Biochemist: A helical glutamate, met by both a salt bridge and a backbone hydrogen bond, stands out where our antibody Fv sits on this DNA-binding response regulator from Flavobacteriales.

The target is: MIHVVATDDHLMVLKGLEAMLNSCKDICFVSCCHNGEETLTKIPIINPDVLLLDINLPDISGIELCKILHKKYPKLHIIALTNFRESSFVKNMIKNGADGYLLKNVNREELELAIKQVYKGKQYLQKTIQKQLLNESIGVVTRKTFIPKLTRREGEVLNLIAEEHTTNEIAEKLFVSPKTIECHRMHLIQKLEVRNTAGLMRTALEKGLIK

The starting Fv is: VH: EVQLVQSGPELKKPGASVKVSCKASGYDFSTGLLNWVRQAPGQGLEWMGWIIAAVDLTTYADDFKGRFVFSLDTSVSTAYLQISSLKAEDTAVYYCERIRYGSNWGQGTLVTVSS VL: DIQVTQSPSSLSASVGDRVTITCITSTDLVVNQNWYQQKPGKVPKLLISGASNLRPGVPSRFSGSGSGTDFTLTISSLQPEDVATYYCLQIGISTKTFGQGTKVEIK

Here is the predicted structure of the unmutated complex.
């Protein structure tokens, strides 16, 4: 039986979560909190397994609250449940101790899955969040003649690949391990939305990222 | 029902210290989160920082790191703002404020620093 | 700390005019956003929380909008009792920053 608490300052959200989770056999919705002060007070008393935490709270940001709770209660699993979909919020919640990230439009089945996965010690990102992170990182919505923003090291690796250097040769030239070069190659493949090095070179030429 | 009652006005010379009090009632002060806000004469509001009683955590805005110290005495439900090495530019009204569903402000404490 | 630019710094309008006040933030990491009204000699009063949530007892002519870096307070039909200074409060991850304020007057 997984004990769940939720923090949100909107009563209808809390009532909706209670109704949703009361239909789950392995989950008990124990209590709700309406702000950060109440959460800080109730968590040590209730000692729940999972906290569903909104970022938009009236007294303290849910990101700062996540940081405080994660430091003080390392066994507590925290899932963001929020309307913020931007990658900066996702990254900041995970960095500050969240084990999962969900939007408030999540259905019961995915909410139940997220709670169970996080309880087992796994991370969970809602699929729409994963898609939004990908789209933002590659600029699909804002691209007209979009040129992907490469890190300095990614640009160096791309140019050396275009000069037909092997992974080992690039690693020697840049004073890093061959594994490091393969990581940059995979990031380049992902950023440019290609399948392999040949596609990487074709796309880099088309977008003017190399000579 | 939530009330924040601040100490009275202070007149100080440069280099002195001042301690502004903010007495809370109508809620459990030991779990409270309290903001401090400054307003110099004729100027806008400045968030100075906050103190979170439940976890004994203070956060100061960049411009208020150093001479400004927040503290609590939960036995008398009172928060304090202490300003050391007072400067003329510290002349302002200082507010304590608590946000929950609404916003509750103390009445403000005027601190005047002049020779 | 977050940098906030509130504009205009002052405005003068006729009763019934539509008034718009904007706040632009240096970062899109604004977790929450409030609007306050302060009348001369009074403590600030919260009008809008969460960028768009009108507080109980606040007239419906007040509205807030925006997300990311750009936030707006609108008074749809300015009334004499709306003469005040208005402040945005941009709430970041761990800190908060007020805008510089907008003084609203009646012509």
């Amino acid at each position: 039986m997984i004990h769940v608490v939720a923090t949100d300052d909107h009563l209808m959200v809390l009532k909706g979560l209670e109704a949703m989770l009361n239909s789950c056999k392995d989950i008990c919705f124990v209590s709700c909190c309406h702000n950060g002060e109440e959460t800080l007070t109730k968590i040590p008393i209730i000692n729940p397994d999972v906290l569903l935490l909104d970022i938009n709270l009236p007294d303290i940001s849910g990101i700062e609250l996540c940081k405080i709770l994660h430091k003080k209660y390392p066994k507590l699993h925290i899932i963001a449940l929020t309307n913020f979909r931007e990658s900066s919020f996702v990254k900041n919640m995970i960095k500050n101790g969240a084990d999962g990230y969900l939007l408030k439009n999540v259905n019961r089945e995915e909410l139940e899955l997220a709670i169970k996965q996080v309880y087992k010690g796994k991370q969970y990102l809602q699929k729409t969040i994963q898609k939004q992170l990908l789209n933002e990182s590659i600029g699909v919505v804002t691209r007209k003649t979009f040129i992907p923003k490469l890190t300095r090291r990614e640009g160096e690796v791309l140019n050396l690949i275009a000069e037909e250097h092997t992974t080992n040769e690039i690693a020697e030239k840049l004073f890093v391990s061959p594994k490091t070069i393969e990581c940059h190659r995979m990031h380049l493949i992902q950023k440019l939305e290609v399948r392999n090095t040949a596609g990487l070179m074709r796309t880099a030429l088309e977008k003017g990222l190399i000579k | 029902e939530v009330q924040l009652v601040q100490s009275g006005p202070e007149l100080k010379k440069p280099g002195a210290s001042v301690k502004v009090s903010c007495k809370a009632s109508g809620y459990d002060f030991s779990t409270g989160l309290l903001n401090w806000v400054r307003q110099a004469p004729g100027q806008g509001l400045e968030w100075m920082g906050w103190i979170i009683a439940a976890v004994d955590l203070t956060t100061y805005a960049d411009d208020f790191k150093g001479r400004f110290v927040f503290s609590l005495d939960t036995s008398v439900s009172t928060a304090y703002l202490q300003i050391s090495s007072l400067k003329a530019e510290d002349t302002a009204v200082y507010y304590c404020e608590r946000i929950r569903y609404g916003s509750n402000w103390g009445q403000g404490t005027l601190v005047t620093v002049s020779s | 700390d977050i940098q906030v630019t509130q504009s205009p710094s002052s405005l003068s309008a006729s009763v019934g005019d539509r008034v718009t006040i904007t706040c632009i933030t240096s970062t899109d990491l604004v977790v929450n956003q409030n609007w306050y009204q302060q009348k001369p000699g009074k403590v600030p009063k919260l009008l809008i929380s969460g960028a768009s949530n009108l507080r109980p007892g606040v007239p419906s002519r007040f509205s807030g909008s925006g997300s990311g870096t750009d936030f707006t307070l609108t008074i749809s039909s300015l009334q004499p009792e709306d003469v005040a200074t208005y402040y945005c409060l941009q709430i970041g991850i761990s800190t908060k920053t007020f805008g510089q304020g907008t003084k609203v007057e009646i012509k």

Structural biologist: That is Glu37. Target residues go unprefixed, H: and L: mark the antibody's heavy and light chains, and numbering is sequential along each chain. All structures and effects here are computed, without experimental confirmation.

Biochemist: H:Ile99 rests against Pro58. What does H:I99V do?

Structural biologist: Predicted binding is unchanged, so the starting design stays. Valine only grazes Glu37, Pro58 and Asp59, suggesting the extra methyl contributes little.

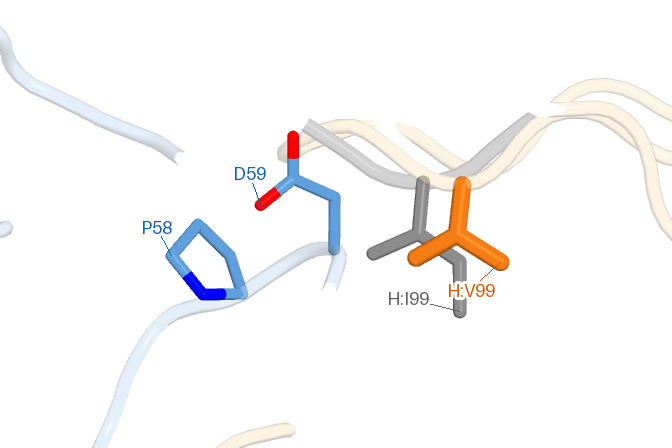
H:I99V beside Pro58 and Asp59, with the old side chain gray, the new orange and target residues blue. Only one of the repeated predictions is pictured each time, with dashes for its possible hydrogen bonds; the discussion ignores those that don't recur across predictions.

Biochemist: And L:D28A, L:L29V and L:S94R? L:Leu29 contacts Ser88 and Phe89, which L:Asp28 brushes, while L:Ser94 grazes Glu64.

Structural biologist: Predicted binding stays level, and none is kept. The pose shifts, alanine makes no lasting contact and valine retains only Phe89. Arginine pairs with Glu64 but approaches Lys67, so gains and losses may cancel.

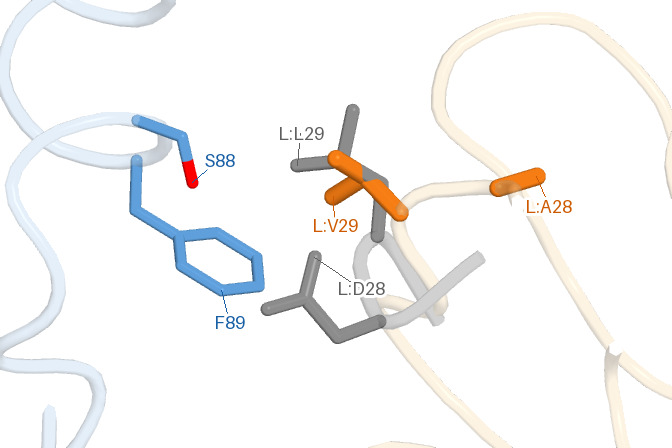
L:L29V and L:D28A with Ser88 and Phe89.

Biochemist: What about H:I99L, L:V31L and L:I93V? Besides the Pro58 contact, these involve L:Val31, against Ile55, Ser61 and Phe89, and L:Ile93, against Ser61, Ile63 and Asn92.

Structural biologist: They are predicted to impair binding severely. No reliable pose emerges; leucine may overfill L:Val31's space, but that is conjecture.

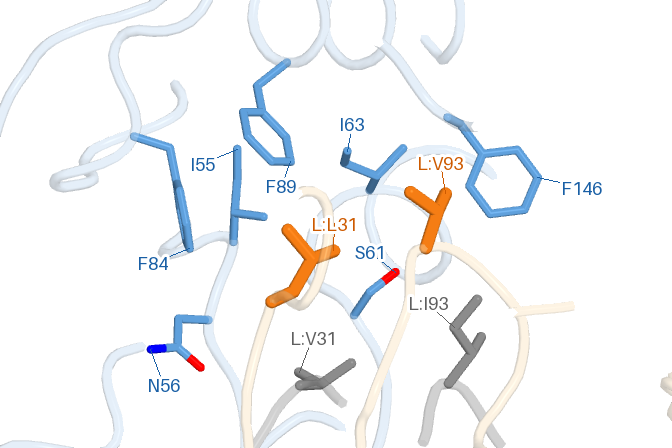
L:V31L and L:I93V with Ile55, Ser61, Ile63 and Phe89.

Biochemist: H:Leu57 lies against Ile68. How does H:L57K fare?

Structural biologist: It is predicted to boost binding and becomes the current lead. In a shifted pose, lysine forms a salt bridge with Glu64, which apparently outweighs repulsion from nearby Lys67.

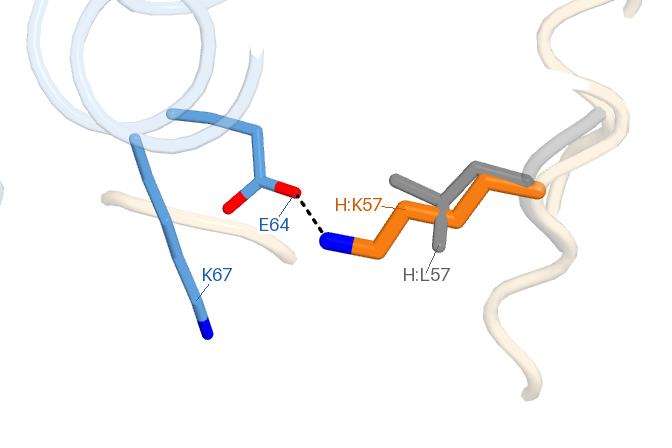
H:L57K with Glu64 and Lys67.

Biochemist: H:Thr31 touches and hydrogen-bonds to Thr41. What happens with H:T31S?

Structural biologist: Predicted binding is unchanged, so threonine stays. Serine keeps both interactions, suggesting the methyl is dispensable.

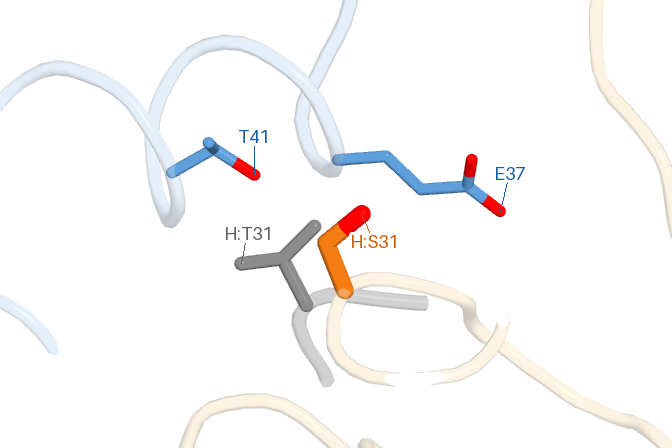
H:T31S with Glu37 and Thr41.

Biochemist: Take H:L33K, H:V55S and L:V31I. H:Leu33 contacts Glu37, Asp59 and Ile60; H:Val55 meets Ile68 and Lys72; L:Val31 sits as before.

Structural biologist: This variant is far less likely to bind, by the model, and has no dependable pose. Polar replacements may spoil the heavy chain's packing, or isoleucine may crowd the light chain's.

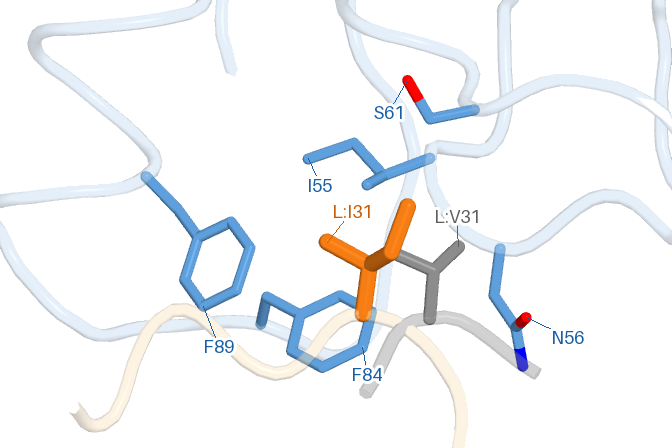
L:V31I with Ile55, Ser61 and Phe89.

Biochemist: And H:A54Q, L:V30W and L:S94K? H:Ala54 touches Leu40 and hydrogen-bonds through its backbone to Lys72. L:Val30 skims Phe84 and Phe89, and L:Ser94 skims Glu64.

Structural biologist: Predicted binding is sharply reduced. Glutamine bonds to Leu40's backbone, tryptophan gains no packing, and lysine approaches Lys67. Repulsion and lost packing elsewhere, at Glu37, Ser88 and Asn92, probably contribute.

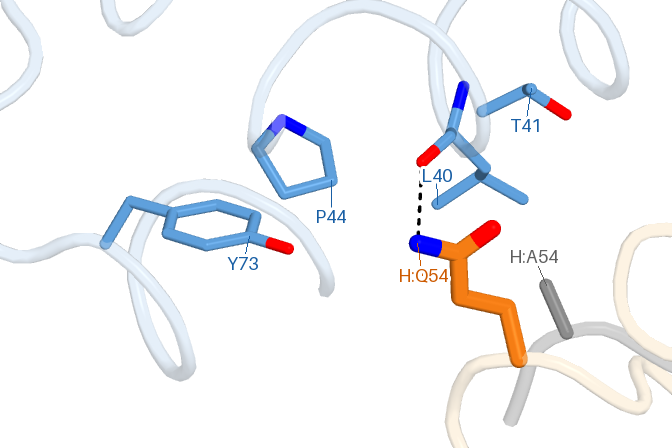
H:A54Q with Leu40, Thr41, Pro44 and Tyr73.

Biochemist: What of H:G32E, H:A54V and L:I93V? H:Gly32 brushes Glu37, and the other two have the contacts already described.

Structural biologist: That makes a poorer predicted binder. H:Val54 loses the Lys72 bond and L:Val93 loses Asn92. Glu37 loses its salt bridge to H:Arg98 and its bond to H:Leu33's backbone, perhaps disturbed by the added negative charge.

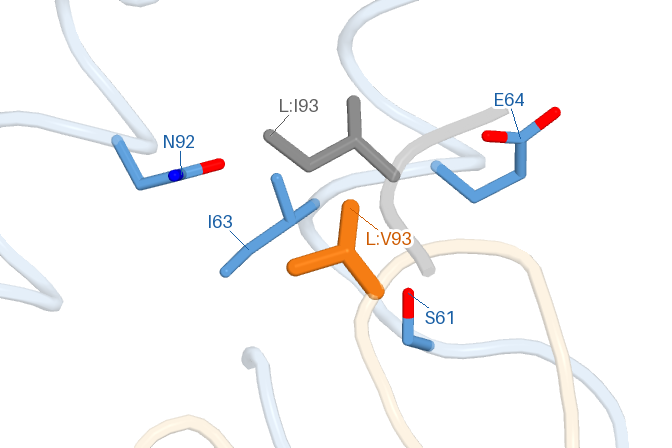
L:I93V with Ser61, Ile63, Glu64 and Asn92.

Biochemist: How about H:L33Y, H:I52L and L:L29W? H:Ile52 grazes Leu40, Ile60 and Ile68, while the original leucines cover the Glu37 and Phe89 patches.

Structural biologist: Together they are predicted to diminish binding. The pose moves, tyrosine trades the Glu37 hydrogen bond for one to Asp59's backbone, and H:Leu52 meets Leu40. Tryptophan leaves Phe89 for Asn92. The new contacts seem not to repay those lost.

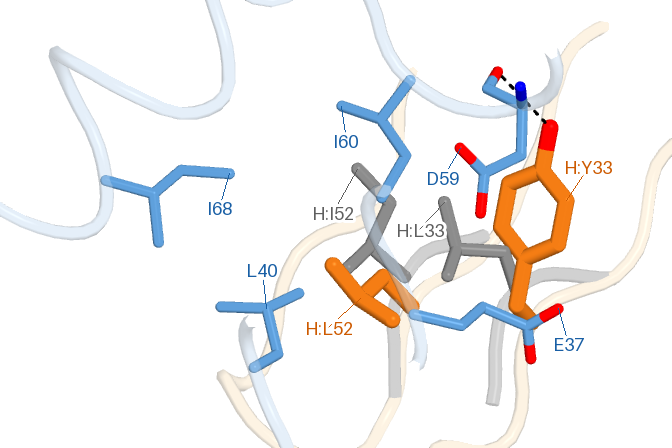
H:L33Y and H:I52L with Glu37, Leu40, Asp59 and Ile60.

Biochemist: And H:R100K, L:G92I and L:K96R? H:Arg100 lightly touches Asn35 and Pro58, L:Gly92 skims Ser61, and L:Lys96 skims Asp59.

Structural biologist: Predicted binding is reduced. In a shifted pose, lysine brushes Asn35 and Glu37, isoleucine finds no stable partner, and arginine bonds to Asp59's backbone. These contacts don't clearly explain the decline.

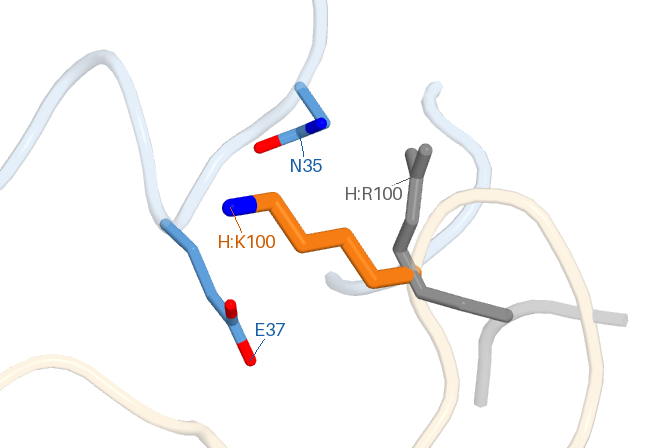
H:R100K with Asn35 and Glu37.

Biochemist: Consider H:T31H, L:L29Y and L:G92D, replacing residues at Thr41, at Ser88 and Phe89, and near Ser61, respectively.

Structural biologist: The combination is predicted to impair binding. The pose shifts; histidine contacts Leu40 and Thr41 without the hydrogen bond, tyrosine merely grazes Phe89, and aspartate only brushes Ser61. Looser light-chain packing may be responsible.

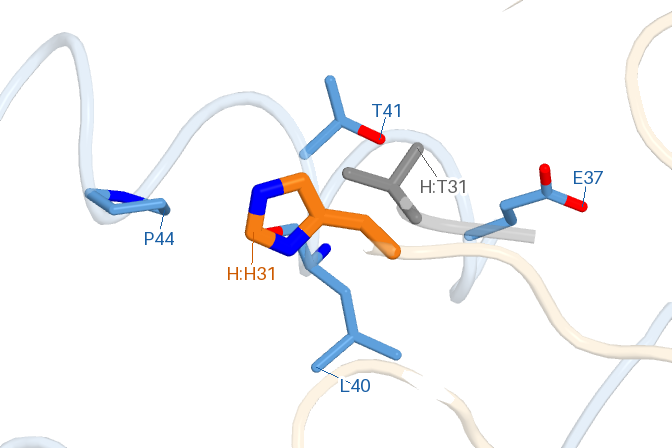
H:T31H with Glu37, Leu40, Thr41 and Pro44.

Biochemist: What about H:T31S, H:I99V and L:I91M? In the current lead, H:Thr31 bonds to Thr41, H:Ile99 touches Asp59, and L:Ile91 has no consistent target contact.

Structural biologist: Predicted binding is improved, and all three carry forward. Serine keeps Thr41, valine meets Pro58 and Asp59, and methionine lies along Asp59, Ile60 and Ser61, though L:Asn32 loses its Asn56 bond. Methionine's flexible reach plausibly helps, but no comparison isolates it.

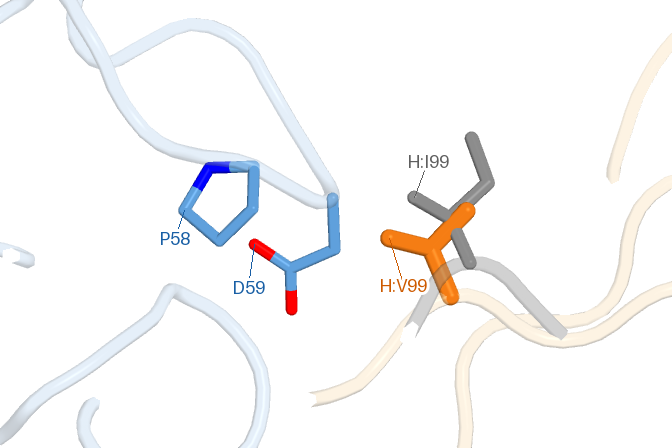
H:I99V with Pro58 and Asp59.

Biochemist: And H:R98L, L:V31R and L:M91S? Those positions supply the Glu37 salt bridge, the packing around Ile55, and that methionine contact.

Structural biologist: The variant is a much poorer predicted binder, with no trustworthy pose. Removing a charge pair, shortening methionine and forcing arginine into a largely nonpolar spot could each hurt.

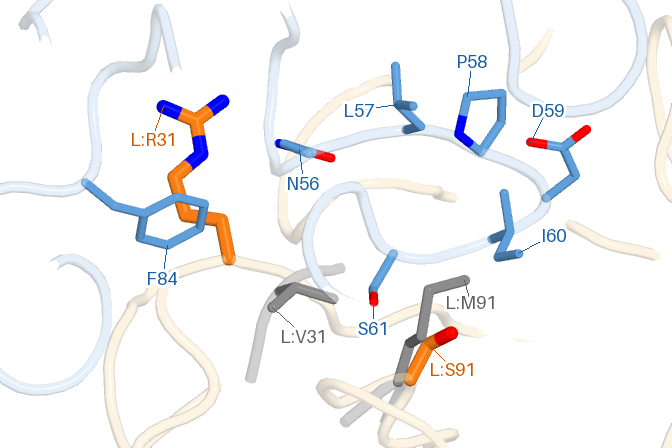
L:V31R and L:M91S with the Asn56 to Ser61 loop and Phe84.

Biochemist: What do the reversions H:S31T, H:K57L and H:V99I do? H:Ser31 holds Thr41, H:Lys57 pairs with Glu64 and touches Ile68, and H:Val99 contacts Pro58 and Asp59.

Structural biologist: They are predicted to diminish binding. Threonine keeps the hydrogen bond and isoleucine the packing, but leucine retains only Ile68. The lost salt bridge is the likeliest cause, given H:L57K's effect alone.

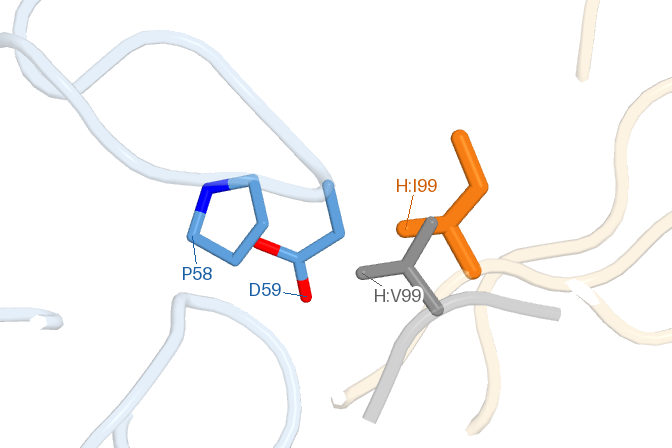
H:V99I with Pro58 and Asp59.

Biochemist: How about H:G32L, H:Y101E and L:S94N? H:Gly32 grazes Glu37, H:Tyr101 now lacks a steady partner, and L:Ser94 grazes Glu64.

Structural biologist: This variant is more likely to bind, by the model, and becomes the current lead. The pose shifts and asparagine settles against Glu64, while leucine only brushes Glu37 and glutamate remains unengaged. A neutral amide may suit Glu64 with Lys67 nearby, although the mutations' effects are inseparable.

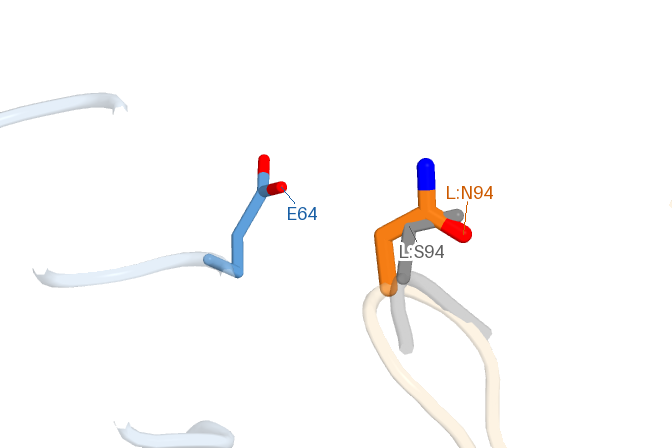
L:S94N with Glu64.

Biochemist: And H:I52V, H:V55P and H:V99F? H:Ile52 skims Leu40, Ile60 and Ile68; H:Val55 meets Ile68 and Lys72; H:Val99 meets Pro58 and Asp59.

Structural biologist: Predicted binding is greatly reduced, and the antibody cannot be placed with confidence. Proline might distort CDR-H2, or phenylalanine might crowd the target's loop.

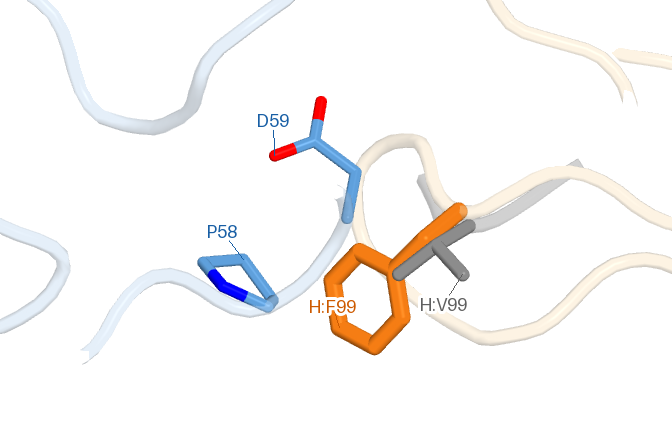
H:V99F with Pro58 and Asp59.

Biochemist: Which design comes out best overall?

Structural biologist: The one carrying H:T31S, H:G32L, H:L57K, H:I99V, H:Y101E, L:I91M and L:S94N. It is a far better predicted binder than the start, with a confidently modelled interface that also pairs L:Asp28 with Lys149 and framework L:Asp70 with Lys211.

Its sequence is: VH: EVQLVQSGPELKKPGASVKVSCKASGYDFSSLLLNWVRQAPGQGLEWMGWIIAAVDKTTYADDFKGRFVFSLDTSVSTAYLQISSLKAEDTAVYYCERVREGSNWGQGTLVTVSS VL: DIQVTQSPSSLSASVGDRVTITCITSTDLVVNQNWYQQKPGKVPKLLISGASNLRPGVPSRFSGSGSGTDFTLTISSLQPEDVATYYCLQMGINTKTFGQGTKVEIK

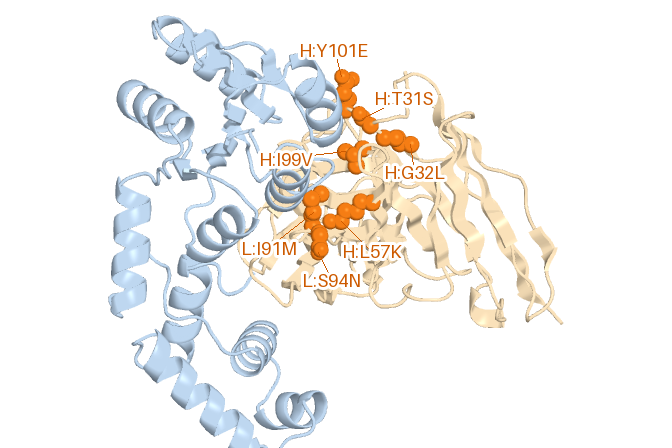
The final complex, with the target pale blue, the binder pale orange and side chains differing from the start as orange spheres.

Biochemist: So what does this target want from a binder?

Structural biologist: The predictions favor well-placed positive partners for its helical glutamates: H:Arg98 for Glu37 and H:Lys57 for Glu64, with neutral L:Asn94 alongside. They favor nonpolar cover for the Ile55 to Ser61 loop, from H:Leu33, H:Trp50, H:Val99, L:Val31 and L:Met91. Around it, they favor aliphatic side chains: H:Ala54 at Leu40, H:Val55 at Ile68, L:Leu29 at Phe89 and L:Ile93 at Ile63. They disfavor enlarging L:Val31, replacing H:Val55 with serine or proline, substituting aromatics for L:Leu29, and disturbing the bonds to Glu37, though each warning rests on variants with several mutations.